Engineer: The target is a TetR family transcriptional regulator from Eggerthellaceae: MSNAATMSPSPDTRPIRPLEGAGEDRRITRSKKAMRKALIELMEEYGFDGFTVNDLCARADLNRGTFYNHFKDKDDLLASLEEGVLEDLERFQAKMATLSMTQAMARAVTRQPLPLLVDLFSYLREQGDFLHAVLGDGGDVRFGPRLRDAICTNLVQSILHERYRNDSSPFVSYYVAFFASAYLGVIVRWIETGMGESPEDMARICMRLLFIKPGESIKL

The starting binder is a 122-residue nanobody: EVQLLESGGGLVQPGGSLRLSCAASGFTISEALMSWVRQAPGKGPEWVSGISSRRGTTYYADSVKGRFTISRDNSKNTLYLQMNSLRAEDTAVYYCAKFPSYSEGNILFYYRGQGTLVTVSS

This is the structural model for those sequences.
């Protein structure tokens, strides 16, 4: 009989929905896509607090009954979309935990993008319309910190030298907070400016930012 | 008191198949990010496959895509890894891992069991 061999994080209590099905589910999926698109558009146009469920249903070309079959209110819809993004990001969190630092450093030295980061920025670009709305002025001010914690904090911690990963000293805590917040800023700037750089470019930029030293010349 | 018990490893010829199981207790597996992580002799851990909390979306490392299938049975609180078309490079100790979800703390703090050895050899 085996036992847990590693340290103990806090448990997750949210249940999962395992079922996806046939034609009824496709109609539900189409309705949810329409509500997502409508939410994004209305947040960009009026801010989250500037429209009603009636406005959202009109934009989505759905009746109110359809909306309330899925969600209690527009806050529930927004939370569902935010949690969907955070859940999608779980795959990158697990990969970060087993990242080979030798291979990561070798790629950084040769300026080759880390495939993990390319995949991450590709996903963020895919969600770019939602992220632009929710991280913008009319969105949800609490989402940025959740995104930072879900991805940026874990990325910085995966890069730390192994002997510092479990170090509870104040300096390590501030180091992680400093760089995690900086990476959130990089993501937000990329989204705000229209995501002109490719996921490959962004992967290279993120790795280069780790190695820039005070006084070092920054070249394009 | 999170506990993870892996089973199903063994010796198999190249091209063969094995199914690994992981009985979980102390938590509900559908509420956690569950993964298989393997460690070959003399190498660091390698993430193999994962299944997301809640929705159960499956993910695979490129090295195993199309050959391995992760699944879970929520009624038995059990995680599985079906491994087909096995190759010598798949030889490793395979660990069932519970990772913190997006609403939890540091991802680098995860639970794993003692592992089950898979040897792919002629």
């Amino acid at each position: 009989m085996s036992n847990a061999a590693t340290m103990s994080p806090s448990p997750d209590t949210r249940p999962i929905r395992p079922l996806e099905g046939a034609g009824e589910d496709r109609r539900i999926t189409r309705s949810k896509k329409a509500m997502r698109k409508a939410l994004i558009e209305l947040m960009e146009e009026y801010g989250f607090d500037g429209f009603t469920v009636n406005d959202l249903c009109a934009r989505a070309d759905l009746n109110r009954g359809t909306f309330y079959n899925h969600f209690k209110d527009k806050d529930d819809l927004l939370a569902s979309l935010e949690e969907g993004v955070l859940e999608d990001l779980e795959r990158f969190q697990a990969k970060m935990a087993t990242l080979s630092m030798t291979q990561a450093m070798a790629r950084a030295v040769t300026r080759q993008p880390l495939p993990l980061l390319v995949d991450l920025f590709s996903y963020l670009r895919e969600q770019g319309d939602f992220l632009h709305a929710v991280l913008g002025d009319g969105g949800d001010v609490r989402f940025g910190p959740r995104l930072r914690d879900a991805i940026c904090t874990n990325l910085v911690q995966s890069i730390l030298h192994e002997r510092y990963r479990n170090d509870s000293s104040p300096f390590v805590s501030y180091y992680v907070a400093f760089f995690a917040s900086a990476y959130l800023g990089v993501i937000v700037r990329w989204i705000e400016t229209g995501m002109g750089e490719s996921p490959e470019d962004m992967a290279r930029i993120c790795m280069r930012l780790l190695f820039i030293k005070p006084g070092e010349s920054i070249k394009l | 008191e999170v506990q993870l018990l892996e089973s199903g490893g063994g010796l198999v010829q190249p091209g063969g198949s094995l199914r690994l199981s992981c009985a979980a207790s102390g938590f509900t597996i559908s509420e956690a990010l569950m993964s298989w992580v393997r460690q070959a002799p003399g190498k660091g851990p390698e993430w193999v496959s994962g299944i997301s909390s809640r929705r159960g979306t499956t993910y695979y490392a490129d090295s195993v895509k199309g050959r391995f299938t992760i699944s879970r049975d929520n009624s038995k609180n059990t995680l599985y890894l079906q491994m087909n078309s096995l190759r010598a490079e798949d030889t490793a100790v395979y660990y069932c891992a519970k990772f913190p979800s997006y609403s939890e703390g540091n991802i680098l703090f995860y639970y794993r069991g003692q592992g089950t050895l898979v040897t792919v050899s002629s």

How does it sit on the target?

Analyst: Every structure and binding effect here is computed, not measured in a laboratory. Numbering runs sequentially along each chain, not by an antibody scheme.

The nanobody lies along a target helix with an acidic stretch. There, in CDR2, S52 hydrogen-bonds to target E87 and S53 to target E90, while R54 forms a salt bridge with target E83, and R55 with target E87 and D88. Binder L33 and Y102 also rest against this stretch. Farther along, binder V37, W47, Y59 and F99 cover the target from R91 to T98, and CDR3 reaches across to target N154, Q157 and N166.

Engineer: The first step edits the binder from N to P at position 106 and I to M at position 107. Does it bind more or less avidly?

Analyst: More avidly, by prediction, so both edits carry forward. Binder N106 only grazes target N154 and Q157, whereas P106 sits against target D149 and T153. M107 has lighter contact with target Q93 and N154 than the isoleucine does. Proline's rigid ring may steady the loop while adding packing, but this step cannot separate the edits.

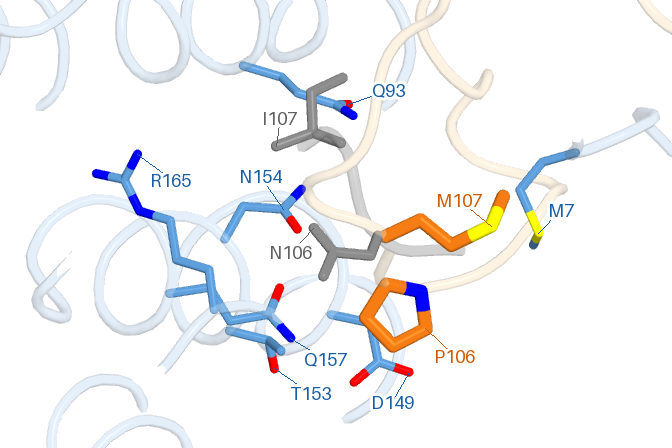
N to P at position 106 and I to M at position 107, with old side chains gray, new ones orange, and target residues including Q93, D149, T153 and N154 blue. Dashes in these pictures mark polar contacts in a single prediction; the discussion ignores those that don't recur across predictions.

Engineer: Does F to Y at position 27, with K to F at position 98, weaken the interaction?

Analyst: Yes, the predicted interaction weakens, and the pair is dropped. Neither position keeps contact with the target, before or after. The binder shifts, and its Y102 trades a backbone hydrogen bond to target E90 for a hydrogen bond to target E83. The cost may be indirect, through loop shape.

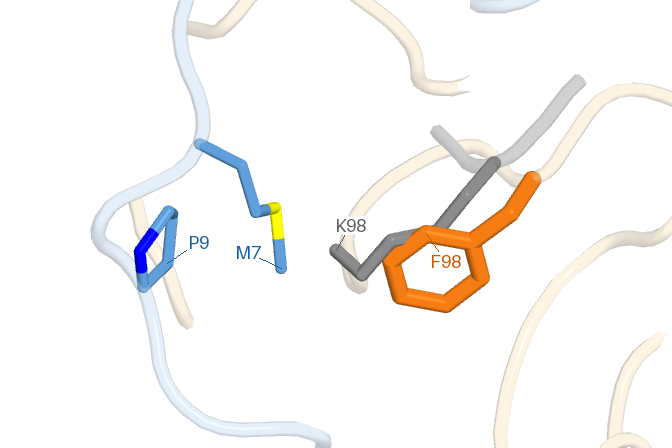
K to F at position 98, with target M7 and P9.

Engineer: With S to Y at position 52, is binding tighter or looser than in the best design so far?

Analyst: Far looser, as modelled, so serine stays. Binder S52 nestles against target E87 and hydrogen-bonds to it. The tyrosine variant has no reliable placement, so its contacts are unknown, but a bulky ring probably lacks room so near the helix.

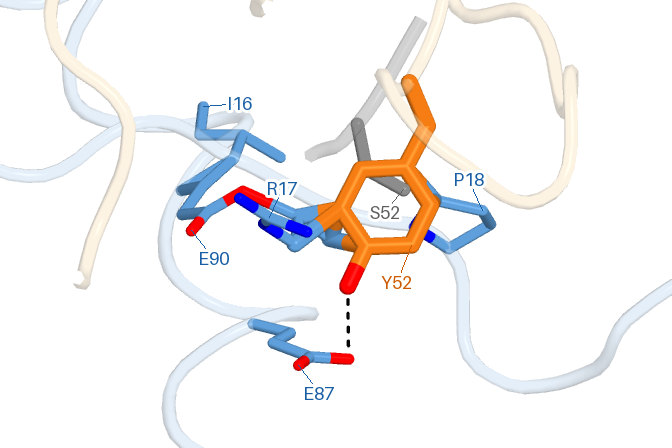
S to Y at position 52, with target residues including E87 and E90.

Engineer: Should I prioritize F to K at position 99 with E to Y at position 104?

Analyst: No, predicted binding falls sharply. Binder F99 covers target A94 and A97, while binder E104 has no lasting contact. The variant cannot be placed with confidence. A charged lysine seems a poor partner for two alanines, though either edit could be responsible.

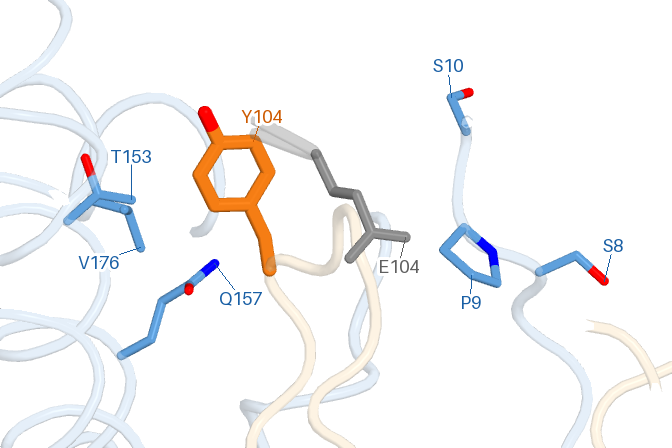
E to Y at position 104, with the variant laid onto the earlier pose and target residues including S8, P9, T153 and Q157.

Engineer: After S to A at position 53 and Y to I at position 111, is binding more or less avid?

Analyst: Much less avid, the prediction says, so neither is kept. Binder S53 hydrogen-bonds to target E90 through both backbone and side chain, and binder Y111 leans on target A5 and M7. Alanine lacks the hydroxyl and isoleucine the ring. Either loss might matter, and no dependable pose emerges to tell them apart.

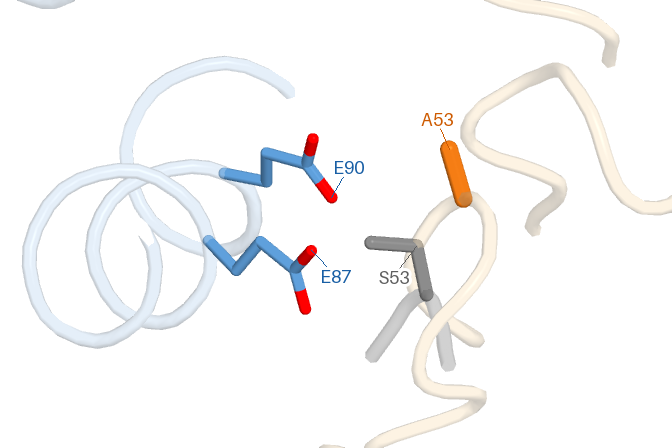
S to A at position 53, with target E87 and E90.

Engineer: Does S to N at position 101, with M to Q at position 107, weaken the interaction?

Analyst: No, the computed interaction tightens, making this the best design so far. Position 101 only brushes target E90 with either residue. As the pose shifts, position 107 goes from faint contact with target Q93, N154 and Q157 to a backbone hydrogen bond with Q93. Glutamine may suit these polar surroundings, but neither edit can take sole credit.

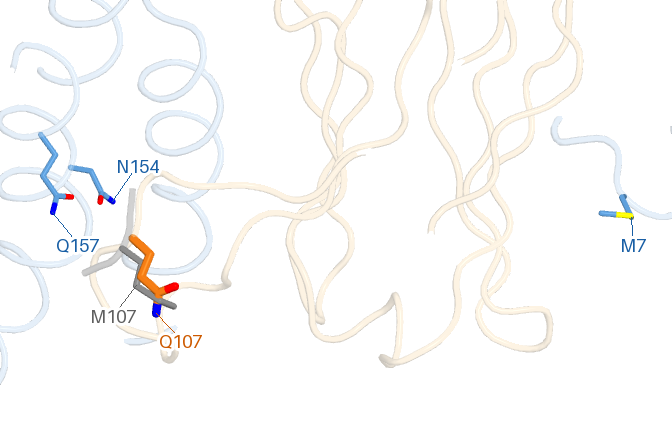
M to Q at position 107, with target M7, N154 and Q157.

Engineer: Is binding tighter or looser with R to I at position 55 and Y to F at position 110?

Analyst: Far looser in the prediction, and both are set aside. I55 keeps the backbone hydrogen bond and packing with target E87, but loses arginine's salt bridges to target E87 and D88 and its hydrogen bond to the backbone of target G84. Position 110 also loosens against target A97. Losing positive charge beside two acids is a plausible part of the cost.

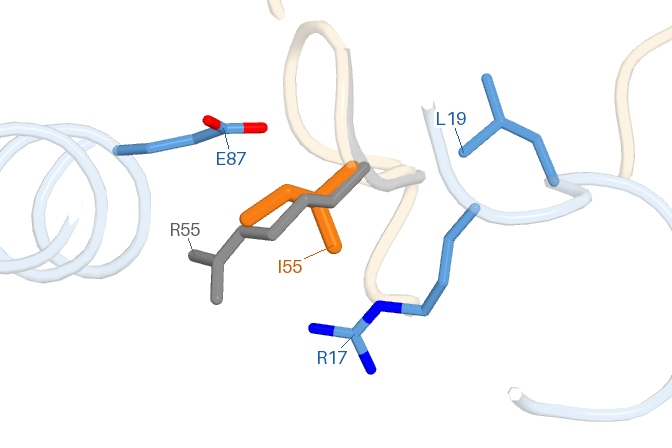
R to I at position 55, with the old binder laid onto the new pose and target R17, L19 and E87.

Engineer: Should I prioritize R to Y at position 54 with F to K at position 99?

Analyst: No, expected binding drops steeply. By now binder R54 only skims target E87, while binder F99 still covers target A94 and A97. The variant finds no convincing pose. Both pairs containing K99 fare badly, which casts suspicion on the lysine without isolating it.

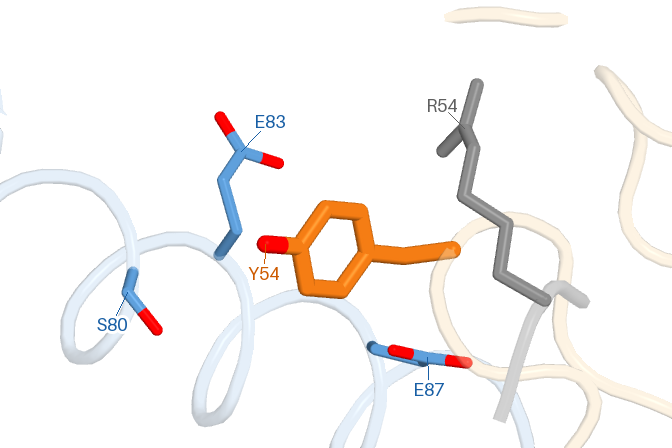
R to Y at position 54, with target S80, E83 and E87.

Engineer: After P to N at position 106, restoring the starting residue, is binding more or less avid?

Analyst: Less avid, as computed, so proline stays. P106 rests on target D149 and T153, and asparagine retains only T153. This single edit shows that proline contributes in this design, perhaps through both packing and loop stiffness.

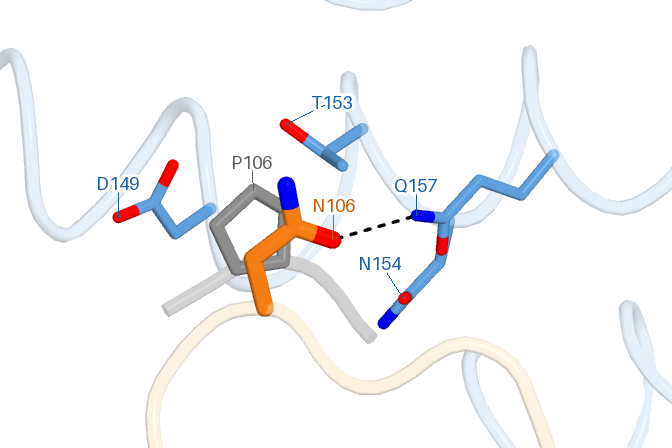
P to N at position 106, with target D149, T153, N154 and Q157.

Engineer: Does L to F at position 33 weaken the interaction?

Analyst: No, it is predicted to tighten, and F33 joins the best design so far. Leucine lies against target E90 alone, while phenylalanine spans target E90, R91 and A94. The broad ring probably covers more of the helix's exposed carbon surface. With the shifted pose, binder L108 also meets target R165.

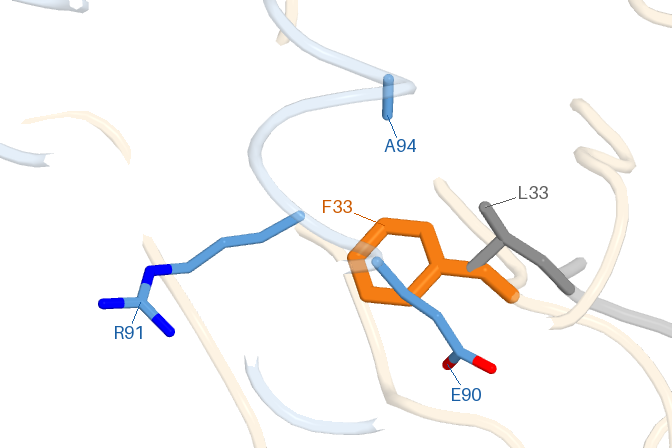
L to F at position 33, with target E90, R91 and A94.

Engineer: With S to I at position 52 and Y to N at position 111, is binding tighter or looser?

Analyst: Far looser, as modelled, so neither carries forward. I52 presses against target E87 and E90 but cannot make serine's hydrogen bond, and N111 loses a faint contact with target M7. Binder R55 loses its backbone hydrogen bond to target E87, and binder L108 leaves target R165, although binder Q107 gains a backbone hydrogen bond to target N154. The branched isoleucine may displace CDR2, but its effect is not isolated.

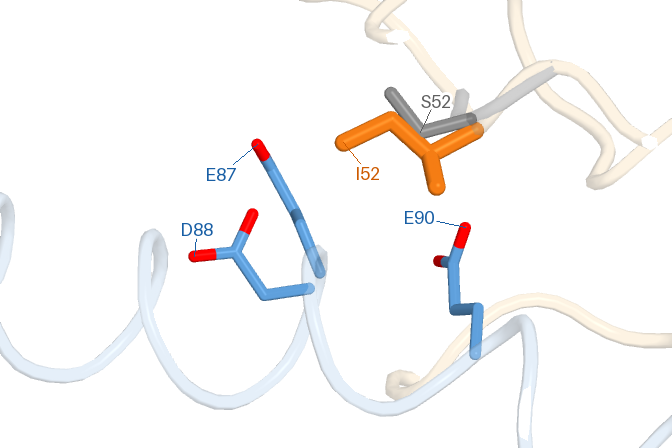
S to I at position 52, with the old binder laid onto the new pose and target E87, D88 and E90.

Engineer: Should I prioritize R to A at position 55?

Analyst: No, predicted binding falls. Alanine keeps only the backbone hydrogen bond to target E87, giving up the salt bridges to target E87 and D88 and the hold on target G84. Binder R54 gains a backbone hydrogen bond to target E87, apparently too little to replace a long, positive side chain.

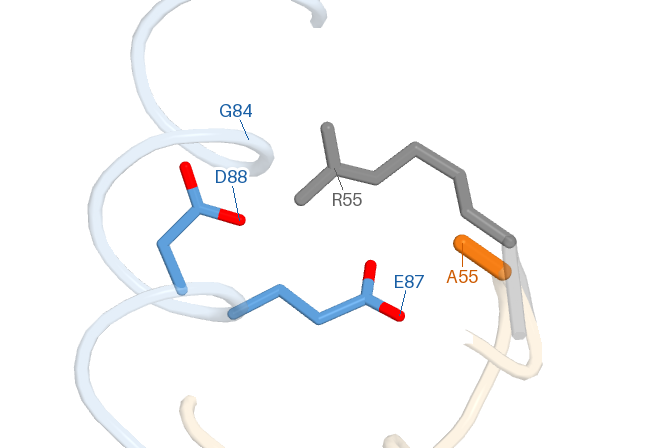
R to A at position 55, with target G84, E87 and D88.

Engineer: After S to R at position 52 and F to W at position 99, is binding more or less avid?

Analyst: Much less avid, by prediction, and the pair is dropped. Larger side chains replace the serine bonded to target E87 and the phenylalanine over target A94 and A97, and no trustworthy pose results. Arginine's charge matches the acidic stretch, but crowding at either position may outweigh that.

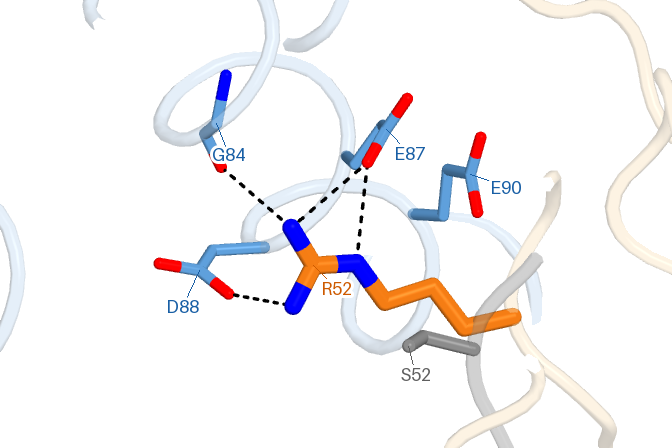
S to R at position 52, with target G84, E87, D88 and E90.

Engineer: Does Y to T at position 110, with Y to H at position 111, weaken the interaction?

Analyst: No, the modelled interaction is essentially unaffected, and the best design so far stands. Position 110 loses its packing against target A97 and T98, and position 111 its slight touch on target M7, while binder F99 picks up target Q93. The tyrosine contacts seem dispensable, or the shifted pose compensates.

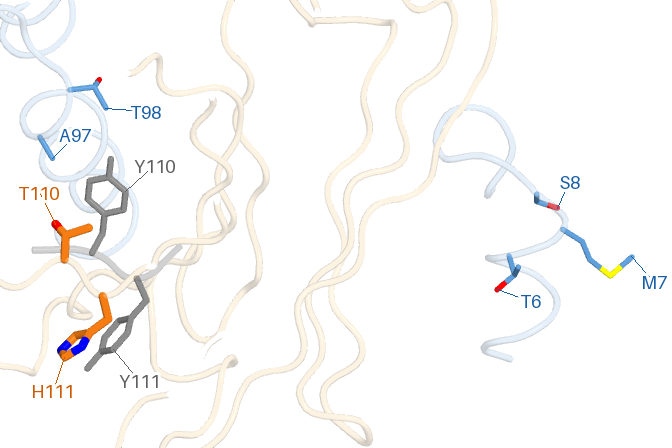
Y to T at position 110 and Y to H at position 111, with target residues including M7, A97 and T98.

Engineer: Is binding tighter or looser with I to L at position 29?

Analyst: Neither; it is expected to bind about as well, so isoleucine stays. Neither of these similar side chains holds onto the target. The pose shifts and binder R54 gains a backbone hydrogen bond to target E87, without evident benefit.

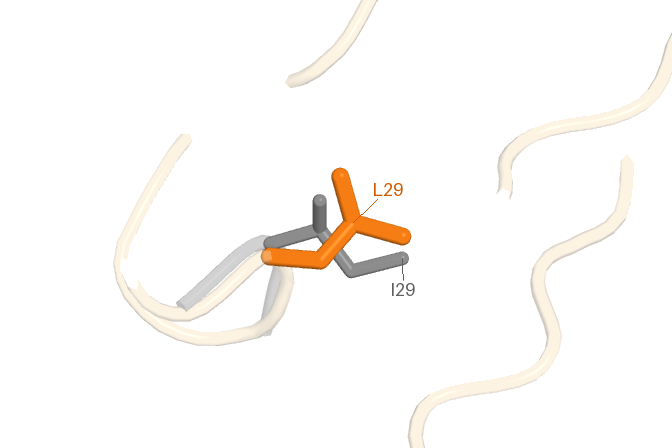
I to L at position 29, with the old binder laid onto the new pose and no target residue near enough to draw.

Engineer: Should I prioritize S to N at position 35?

Analyst: No, computed binding falls. Both residues just graze target A94, and binder F99 gains contact with target Q93 as the pose moves. The contacts do not explain the loss.

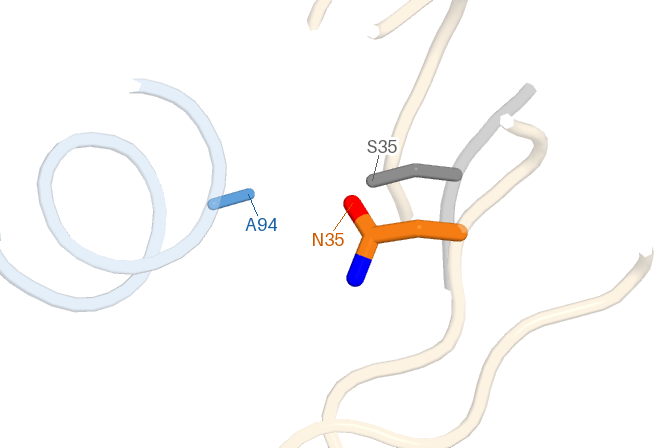
S to N at position 35, with target A94.

Engineer: Which design ranks highest overall?

Analyst: It differs from the start by L to F at position 33, S to N at position 101, N to P at position 106 and I to Q at position 107. It is predicted to bind far better than the start, with a confidently modelled interface: EVQLLESGGGLVQPGGSLRLSCAASGFTISEAFMSWVRQAPGKGPEWVSGISSRRGTTYYADSVKGRFTISRDNSKNTLYLQMNSLRAEDTAVYYCAKFPNYSEGPQLFYYRGQGTLVTVSS

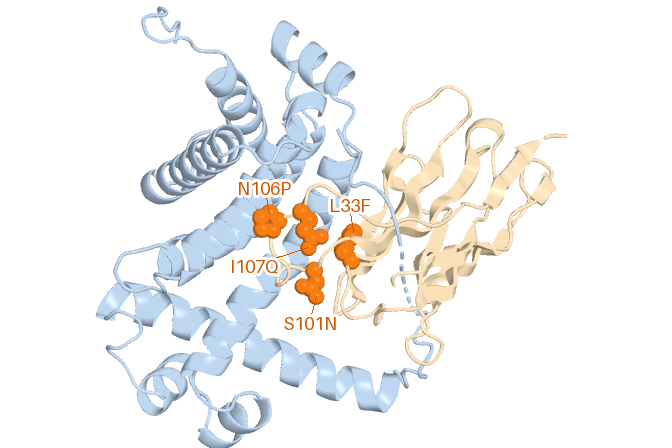
The final complex, with the target pale blue, the binder pale orange, and side chains that differ from the start as orange spheres.

Engineer: What does this target want from a binder?

Analyst: The predictions favor a close polar fit to target E87, D88 and E90: a small hydrogen-bonding serine at binder position 52, probably another at 53, and arginine at 55. Along the same helix they favor phenylalanine at 33, with binder W47, Y59, F99 and Y102 supplying further aromatic cover, though none of those four is tested alone. In CDR3 they favor proline at 106 against target D149 and T153, and the polar binder pair N101 and Q107 taken together.

Binder position 29 tolerates leucine, and positions 110 and 111 tolerate threonine and histidine as a pair. The predictions argue against bulk at 52, losing arginine at 55, asparagine at 35 and, less certainly, lysine at 99 over the target's alanines.